The binder covers a patch of a DUF1871 domain-containing protein from Bacillota where two kinds of surface meet. A loop presents leucine, tyrosine, alanine and proline side chains, while the adjoining helix presents glutamates and a lysine. The binder is a three-helix miniprotein of 81 residues. All structures here are modeled, so every effect on binding is a prediction rather than a measurement.

Target sequence: MIKMDVRKIINQWDPYSLFPYAPENEYETEIKKIESFVSRNNVKTDLSEFIESIFDFEDISEDKKTLDDIVEKILLV

Starting binder sequence: SEIEREQKKLRNKMRVVMRELIDLYKGIDKMPKEEVKKKLEKSFEKYIELRKKVDQLPVNESNEERLEGIKKLVDEIKKLL

The binder's first helix supplies most of the starting interface. Its Arg11 and Arg15 face the target's glutamates, while its Met18, Ile22 and Tyr25 lie along the loop. Each design is made from, and compared with, the best so far, called the reference. Mutations always refer to the binder.

## Design 1: V16K, S62L

Binder Val16 rests against target Asp59, while Ser62, in a binder loop, has no lasting partner. With V16K and S62L, the design ranks about the same, and the starting sequence remains the reference. Neither new side chain holds a contact, which suggests that the valine contributes little.

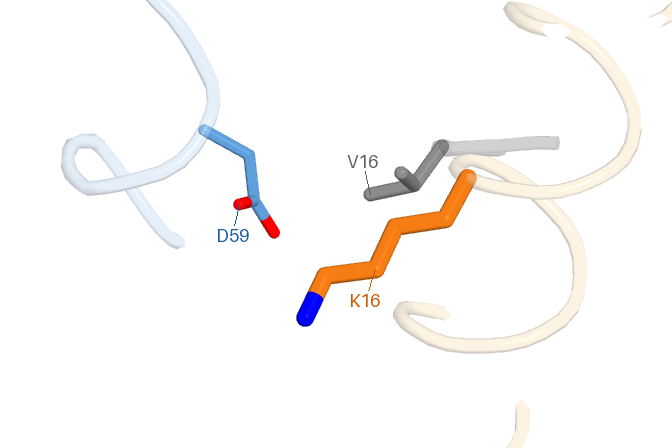
V16K beside target Asp59, with the old side chain in gray, the new one in orange and target residues in blue. Throughout, dashed lines are the polar contacts of just the one model drawn; the text counts only contacts that most of the models share.

## Design 2: N12Y, R15K, I22L

Binder Arg15 forms salt bridges with target Glu26 and Glu30, hydrogen-bonds to the Glu26 backbone and lies against Tyr16, Leu18 and Tyr27. Binder Asn12 grazes target Tyr16 and Asp56, and binder Ile22 meets target Leu18 and Tyr21. After all three mutations, predicted affinity is far lower. No reliable binding geometry emerges. Lysine may be unable to reproduce arginine's network, though the effects cannot be separated.

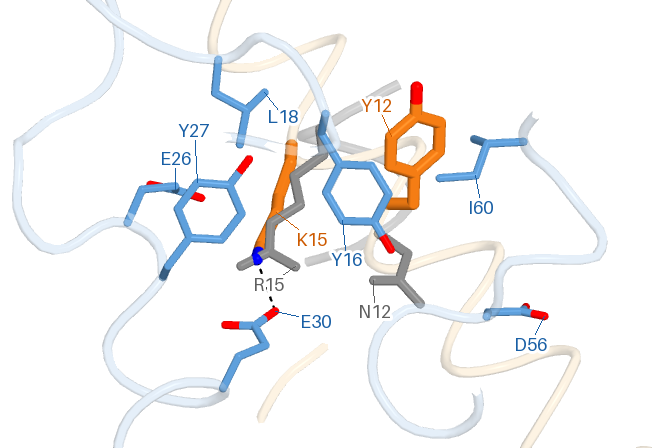
R15K and N12Y near target Tyr16, Glu26, Glu30 and Asp56.

## Design 3: N12V, R19N

N12V replaces the same lightly engaged asparagine, and R19N shortens a side chain that rests on target Ser17. The design ranks far worse, and its placement is uncertain. Losing either asparagine's polar group or arginine's reach could be responsible.

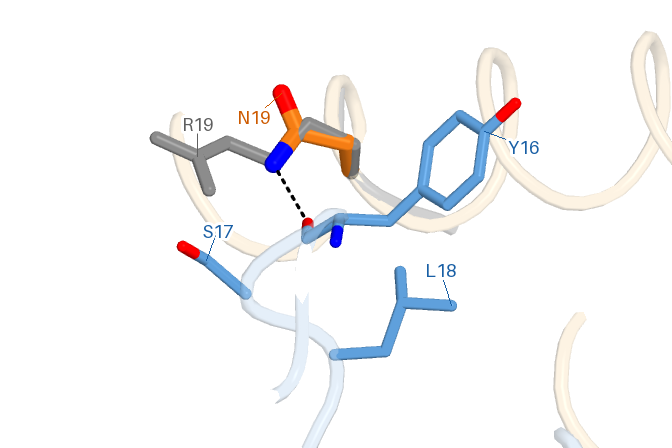
R19N beside target Tyr16, Ser17 and Leu18.

## Design 4: M18F, E41D, E68K

Binder Met18 touches target Leu18 and Ala22, whereas Glu41 and Glu68, on the binder's second and third helices, make no persistent contact. This combination ranks better and becomes the reference. Binder Phe18 keeps methionine's partners and adds target Tyr21. A broad aromatic ring plausibly fits this nonpolar loop well, although the accompanying mutations may contribute.

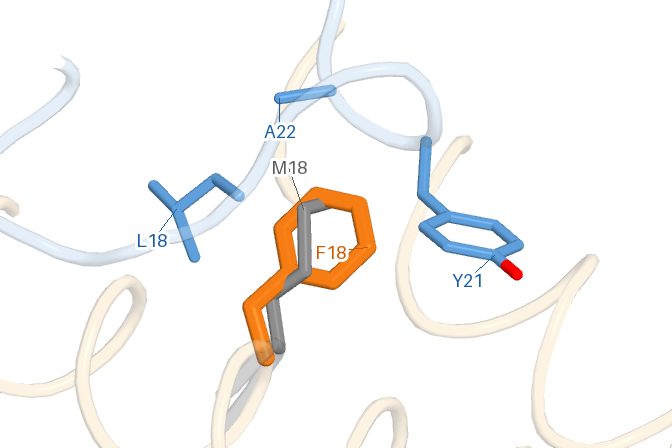
M18F among target Leu18, Tyr21 and Ala22.

## Design 5: R15K, E65L

R15K alters the arginine bridging target Glu26 and Glu30, and E65L replaces a third-helix glutamate that now lies against target Pro23. The pair ranks far lower, with no dependable model of the complex. As in design 2, keeping a positive charge may be no substitute for arginine's flat, hydrogen-bonding guanidinium group.

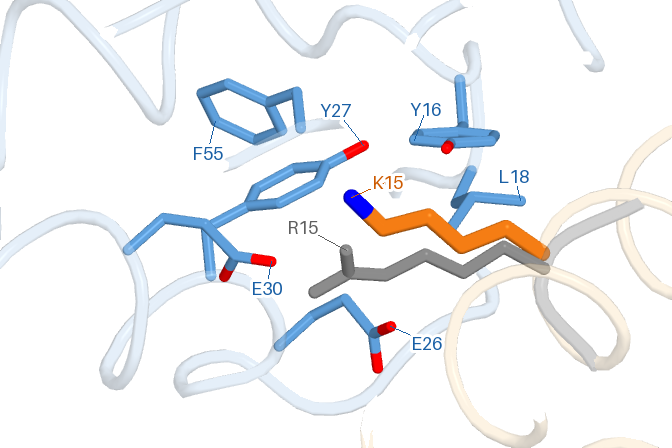
R15K, with the variant laid onto the reference pose, near target Glu26, Tyr27 and Glu30.

## Design 6: K8E, V17Q, G69A

Binder Lys8 hydrogen-bonds to the backbone of target Ser53 and leans on Ile54; binder Val17 and Gly69 have no regular target partners. Predicted affinity is much lower with these mutations. Binder Glu8 pairs with target Lys33 and still touches Ile54, but binder Arg66 loses its salt bridge to target Glu26. V17Q or G69A might disturb how the binder's helices fit together.

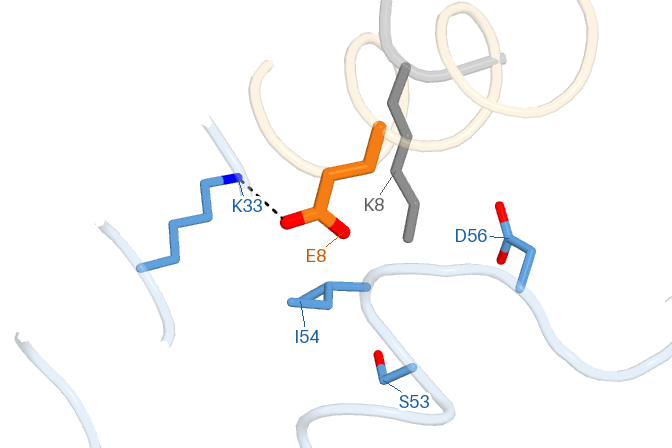
K8E near target Lys33, Ser53 and Ile54.

## Design 7: K8M, R66Y

K8M replaces the lysine beside target Ser53 and Ile54, while R66Y replaces a third-helix arginine paired with target Glu26. The result ranks worse. Binder Met8 lies against target Lys33 and Ile54, but binder Tyr66 finds no stable partner. The lost salt bridge is a possible cost, although design 1 loses it without an evident penalty.

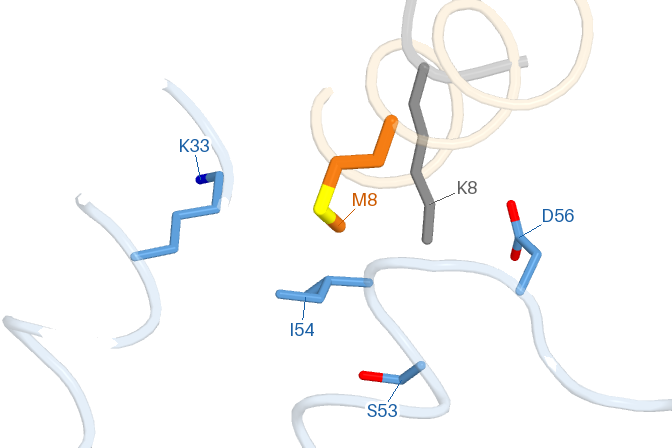
K8M near target Lys33, Ser53 and Ile54.

## Design 8: Q7A, K8E

Binder Gln7 has no sustained target contact, and its neighbor Lys8 meets target Ser53 and Ile54. With Q7A and K8E, predicted affinity is higher, and both join the mutations of design 4 in the new reference.

Binder Glu8 trades the Ser53 hydrogen bond for a salt bridge to target Lys33. Binder Arg11 gains target Thr29, while binder Asn12 gains target Tyr16 and moves its hydrogen bond from the Phe55 backbone to that of Ile54. Charge complementarity is a likely benefit, but design 6 also carries K8E, so the accompanying mutations matter.

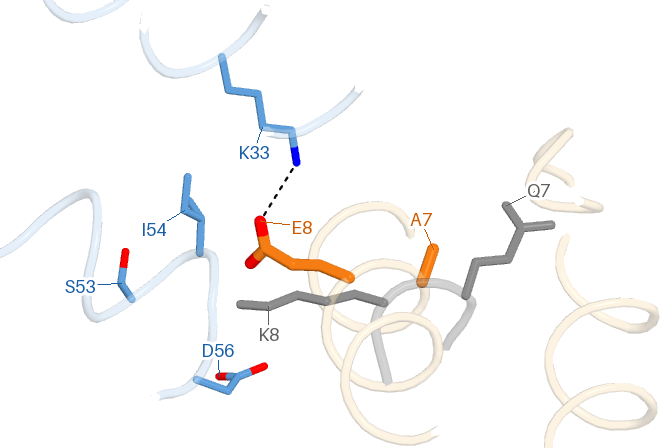
K8E and Q7A, with target Lys33, Ser53 and Ile54.

## Design 9: R5H, L73V

Binder Arg5 only brushes target Ser53, while Leu73 reaches from the binder's third helix to target Tyr21. The mutated design ranks far worse. Binder His5 makes no lasting contact, and although Val73 still meets the tyrosine, the binder shifts and its Glu8 leaves target Ile54. The shorter valine may require a different seating.

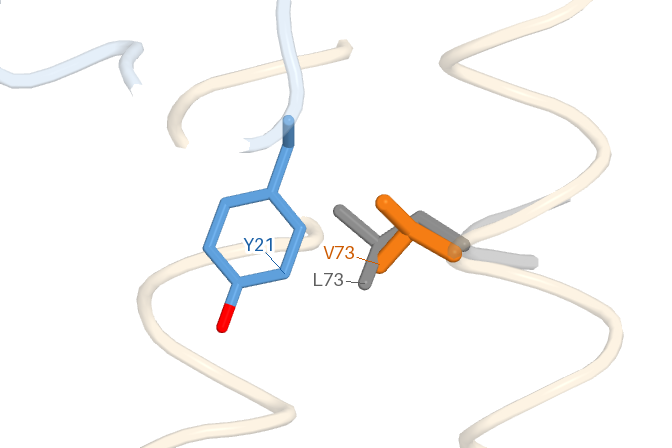
L73V beside target Tyr21.

## Design 10: E8K, K13R, F18L

E8K reverses the charge facing target Lys33, K13R changes a residue without a steady partner, and F18L replaces the ring against target Leu18, Tyr21 and Ala22. Together they rank far lower. The binder shifts, its Lys8 returns to target Ser53, and its new leucine misses target Tyr21. Weakening both the charged and nonpolar regions probably contributes.

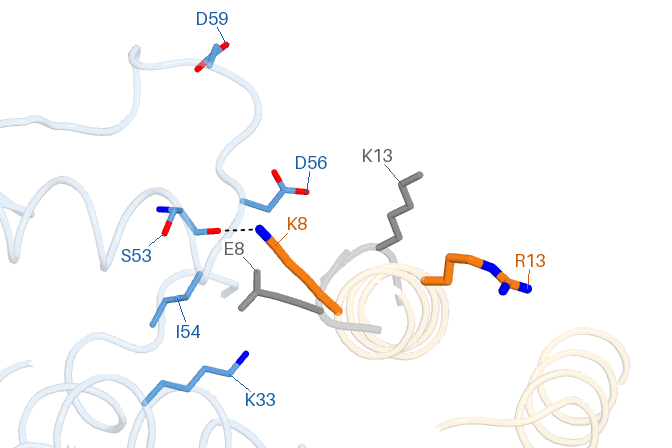
E8K and K13R near target Lys33, Ser53, Asp56 and Asp59.

## Design 11: E8K, F18L

The partners of target Lys33 and the nonpolar loop change again, this time with binder Lys13 retained. Predicted affinity is lower than the reference's. The Lys33 salt bridge is absent, although the new leucine touches the same residues as phenylalanine. The milder decline suggests that K13R adds a penalty in design 10, for reasons its contacts do not reveal.

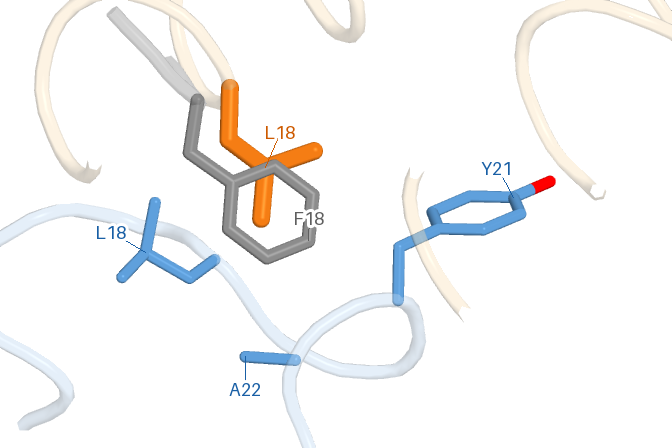
F18L among target Leu18, Tyr21 and Ala22.

## Design 12: R11E, R19K

Binder Arg11 touches target Thr29 and pairs with Glu30, but also sits near the positive Lys33. Binder Arg19 hydrogen-bonds to the backbone of target Ser17. With both replaced, the design ranks worse. In a shifted pose, binder Glu11 hydrogen-bonds to target Thr29 but approaches Glu26 and Glu30. Repulsion there may outweigh the new bonds from binder Lys19 to target Glu58 and the Tyr16 backbone.

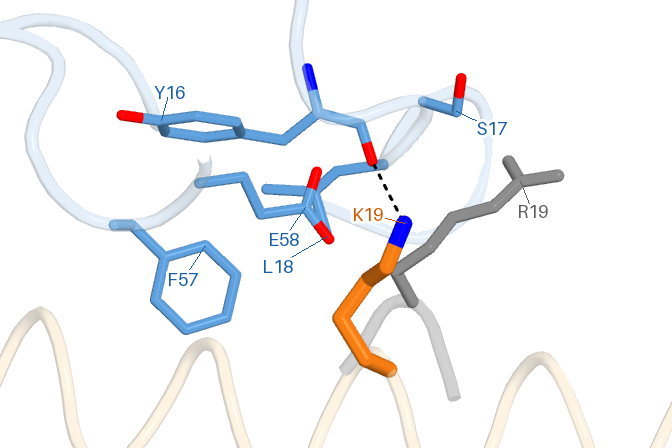
R19K near target Tyr16, Ser17, Phe57 and Glu58.

## Design 13: R11K, E65Y

R11K keeps the positive charge facing target Glu30, and E65Y puts a ring in place of the glutamate beside target Pro23. Predicted affinity is far lower. The binder moves, and its Lys11 bonds to the backbone of target Glu26 instead of pairing with Glu30. Binder Tyr65 spreads across target Tyr21, Ala22 and Pro23, apparently without making up for the disrupted polar contacts.

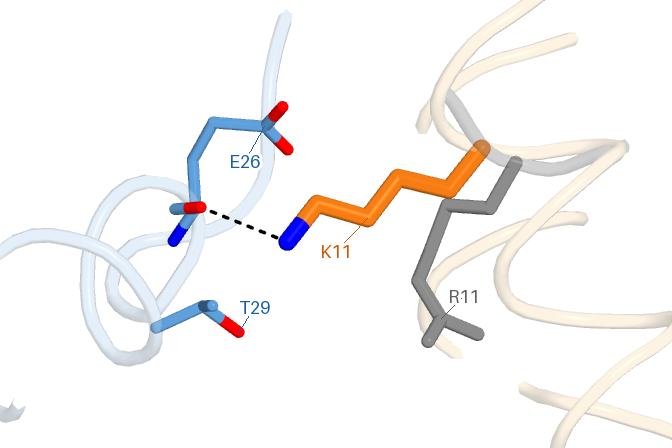
R11K near target Glu26 and Thr29, with the old binder laid onto the new pose.

## Design 14: K9H, R15L

Binder Lys9 skims target Asp56, whereas binder Arg15 is closely engaged with target Glu26, Glu30 and the nearby tyrosines. This design ranks far lower. Binder His9 has no stable partner, and Leu15 retains only target Tyr16. Leucine can supply neither salt bridges nor a side-chain hydrogen bond, which probably explains much of the loss.

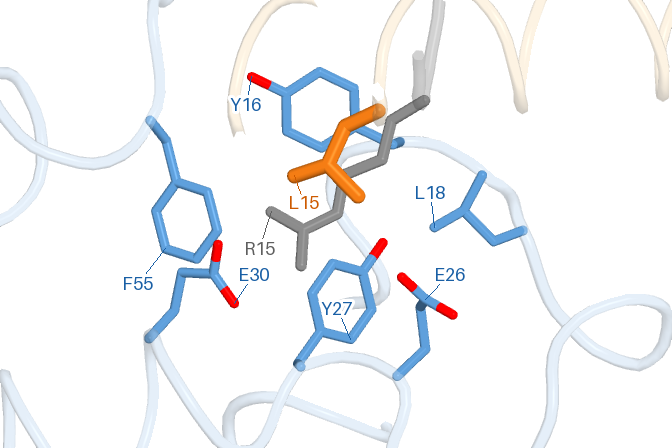
R15L among target Tyr16, Glu26, Tyr27 and Glu30.

## Design 15: R19E, N63L

R19E reverses the charge beside target Ser17, and N63L changes a loop residue in glancing contact with target Pro23, Asn25 and Glu26. The pair ranks far worse and cannot be placed with confidence. One possible cause is that glutamate cannot donate arginine's hydrogen bond to the target backbone.

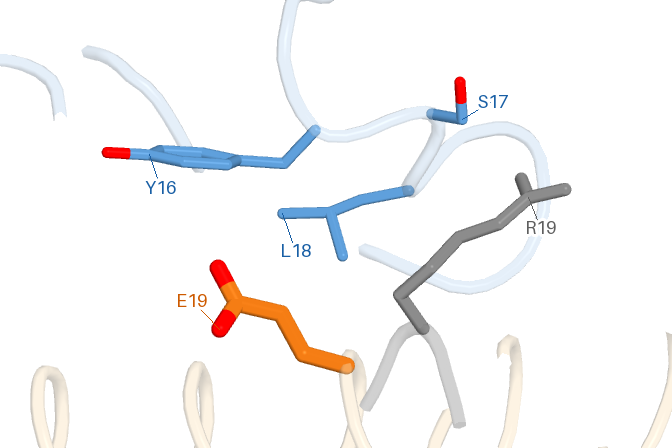
R19E beside target Tyr16, Ser17 and Leu18.

## Design 16: R5E, Y25F, K26R

Binder Tyr25 lies against target Tyr21, which binder Lys26 also grazes; binder Arg5 lightly touches target Ser53. Changing all three gives a much lower predicted affinity. Binder Phe25 keeps the tyrosine contact, Arg26 stays marginal and Glu5 has no partner, while binder Glu8 and Arg11 lose target Ile54 and Thr29, respectively. The local changes do not explain so large a decline.

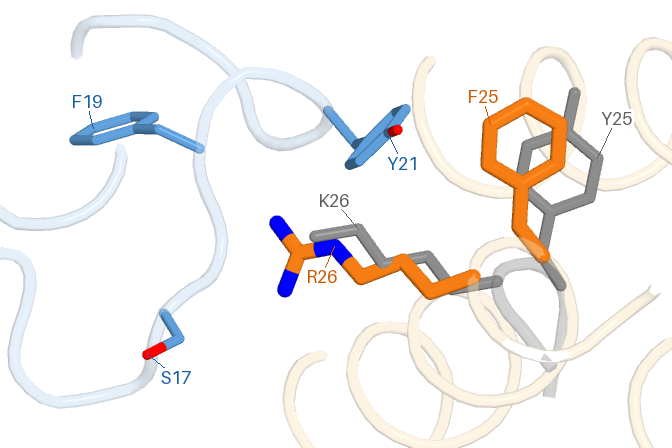
Y25F and K26R near target Ser17, Phe19 and Tyr21.

## Design 17: F18M, R19H

F18M restores methionine against the nonpolar loop, and R19H replaces the arginine bonded to target Ser17. The design ranks far lower. Methionine keeps the ring's partners, but histidine turns to target Phe57 and the Tyr16 backbone. The binder shifts and loses its salt bridge to target Lys33, suggesting that arginine helps keep the helix aligned.

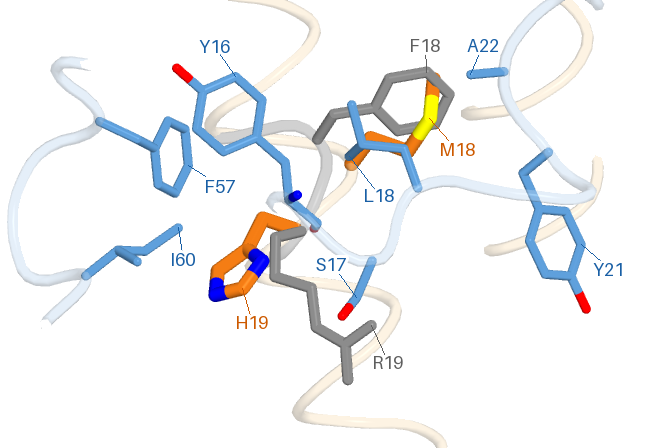
F18M and R19H near target Tyr16, Ser17, Tyr21 and Phe57.

## Design 18: R11S, R15V

Binder Arg11 and Arg15 both pair with target Glu30, and the latter also engages target Glu26. With serine and valine in their places, predicted affinity is far lower. No well-defined pose remains, plausibly because these short, neutral side chains cannot complement the acidic patch.

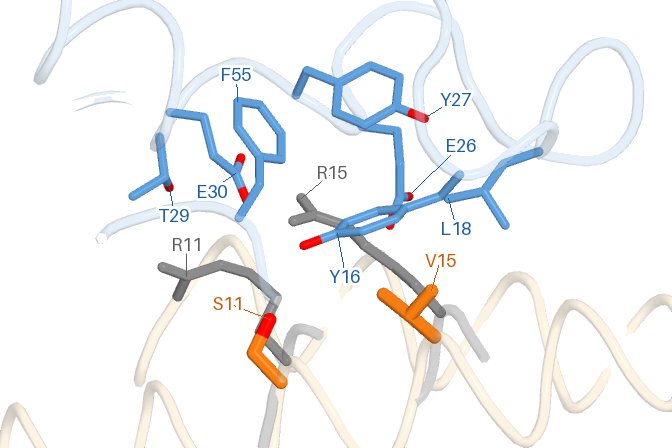
R15V and R11S near target Glu26, Thr29 and Glu30.

## Design 19: F18L, K42E

Binder Phe18 covers target Leu18, Tyr21 and Ala22, while Lys42, on the binder's second helix, has no persistent target contact. The design ranks worse, leaving the reference unchanged. Leucine reaches the same partners and the new glutamate reaches none, but the binder shifts. Along with design 11, this suggests that the ring's shape matters beyond which residues it touches.

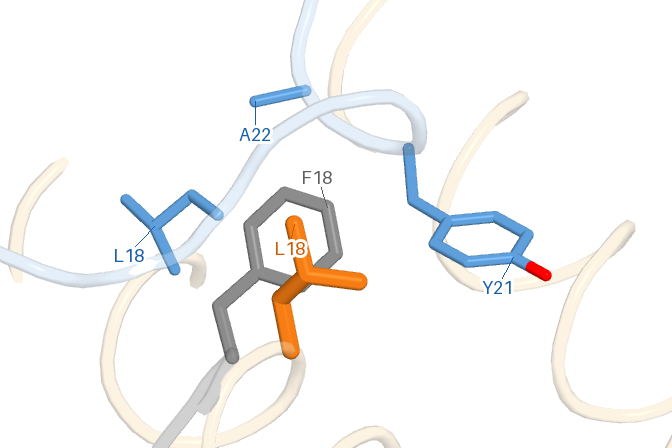
F18L beside target Leu18, Tyr21 and Ala22.

## What the target favors

Design 8 is the best overall, carrying Q7A, K8E, M18F, E41D and E68K. It ranks far better than the starting binder, and its interface is predicted with confidence.

Final binder sequence: SEIEREAEKLRNKMRVVFRELIDLYKGIDKMPKEEVKKKLDKSFEKYIELRKKVDQLPVNESNEERLKGIKKLVDEIKKLL

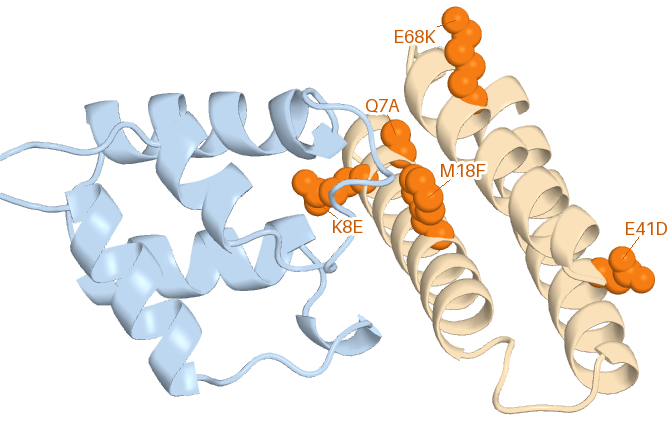
The final complex, with the target in pale blue, the binder in pale orange and side chains that differ from the start as orange spheres.

The predictions favor a first helix that matches each region of the target in turn, although every design combines mutations, so individual preferences remain inferences. At the charged end, they favor glutamate at binder position 8, opposite target Lys33, and arginines at binder positions 11 and 15, facing the acidic patch of target Glu26 and Glu30. Binder Asn12 supplies hydrogen bonds to target Asp56 and the Ile54 backbone, and binder Arg19 reaches the backbone of target Ser17.

Against the nonpolar loop, the models favor phenylalanine at binder position 18 over methionine or leucine, with binder Ile22, Tyr25 and Leu73 gathered around target Tyr21. From the third helix, binder Glu65 meets target Pro23, and binder Arg66 pairs with target Glu26.

The predictions argue against replacing binder Arg11, Arg15 or Arg19, even with lysine, and against trimming the side chains around target Tyr21. They also caution against new contacts that come at the price of moving the binder, since every design with a shifted pose ranks lower than its reference.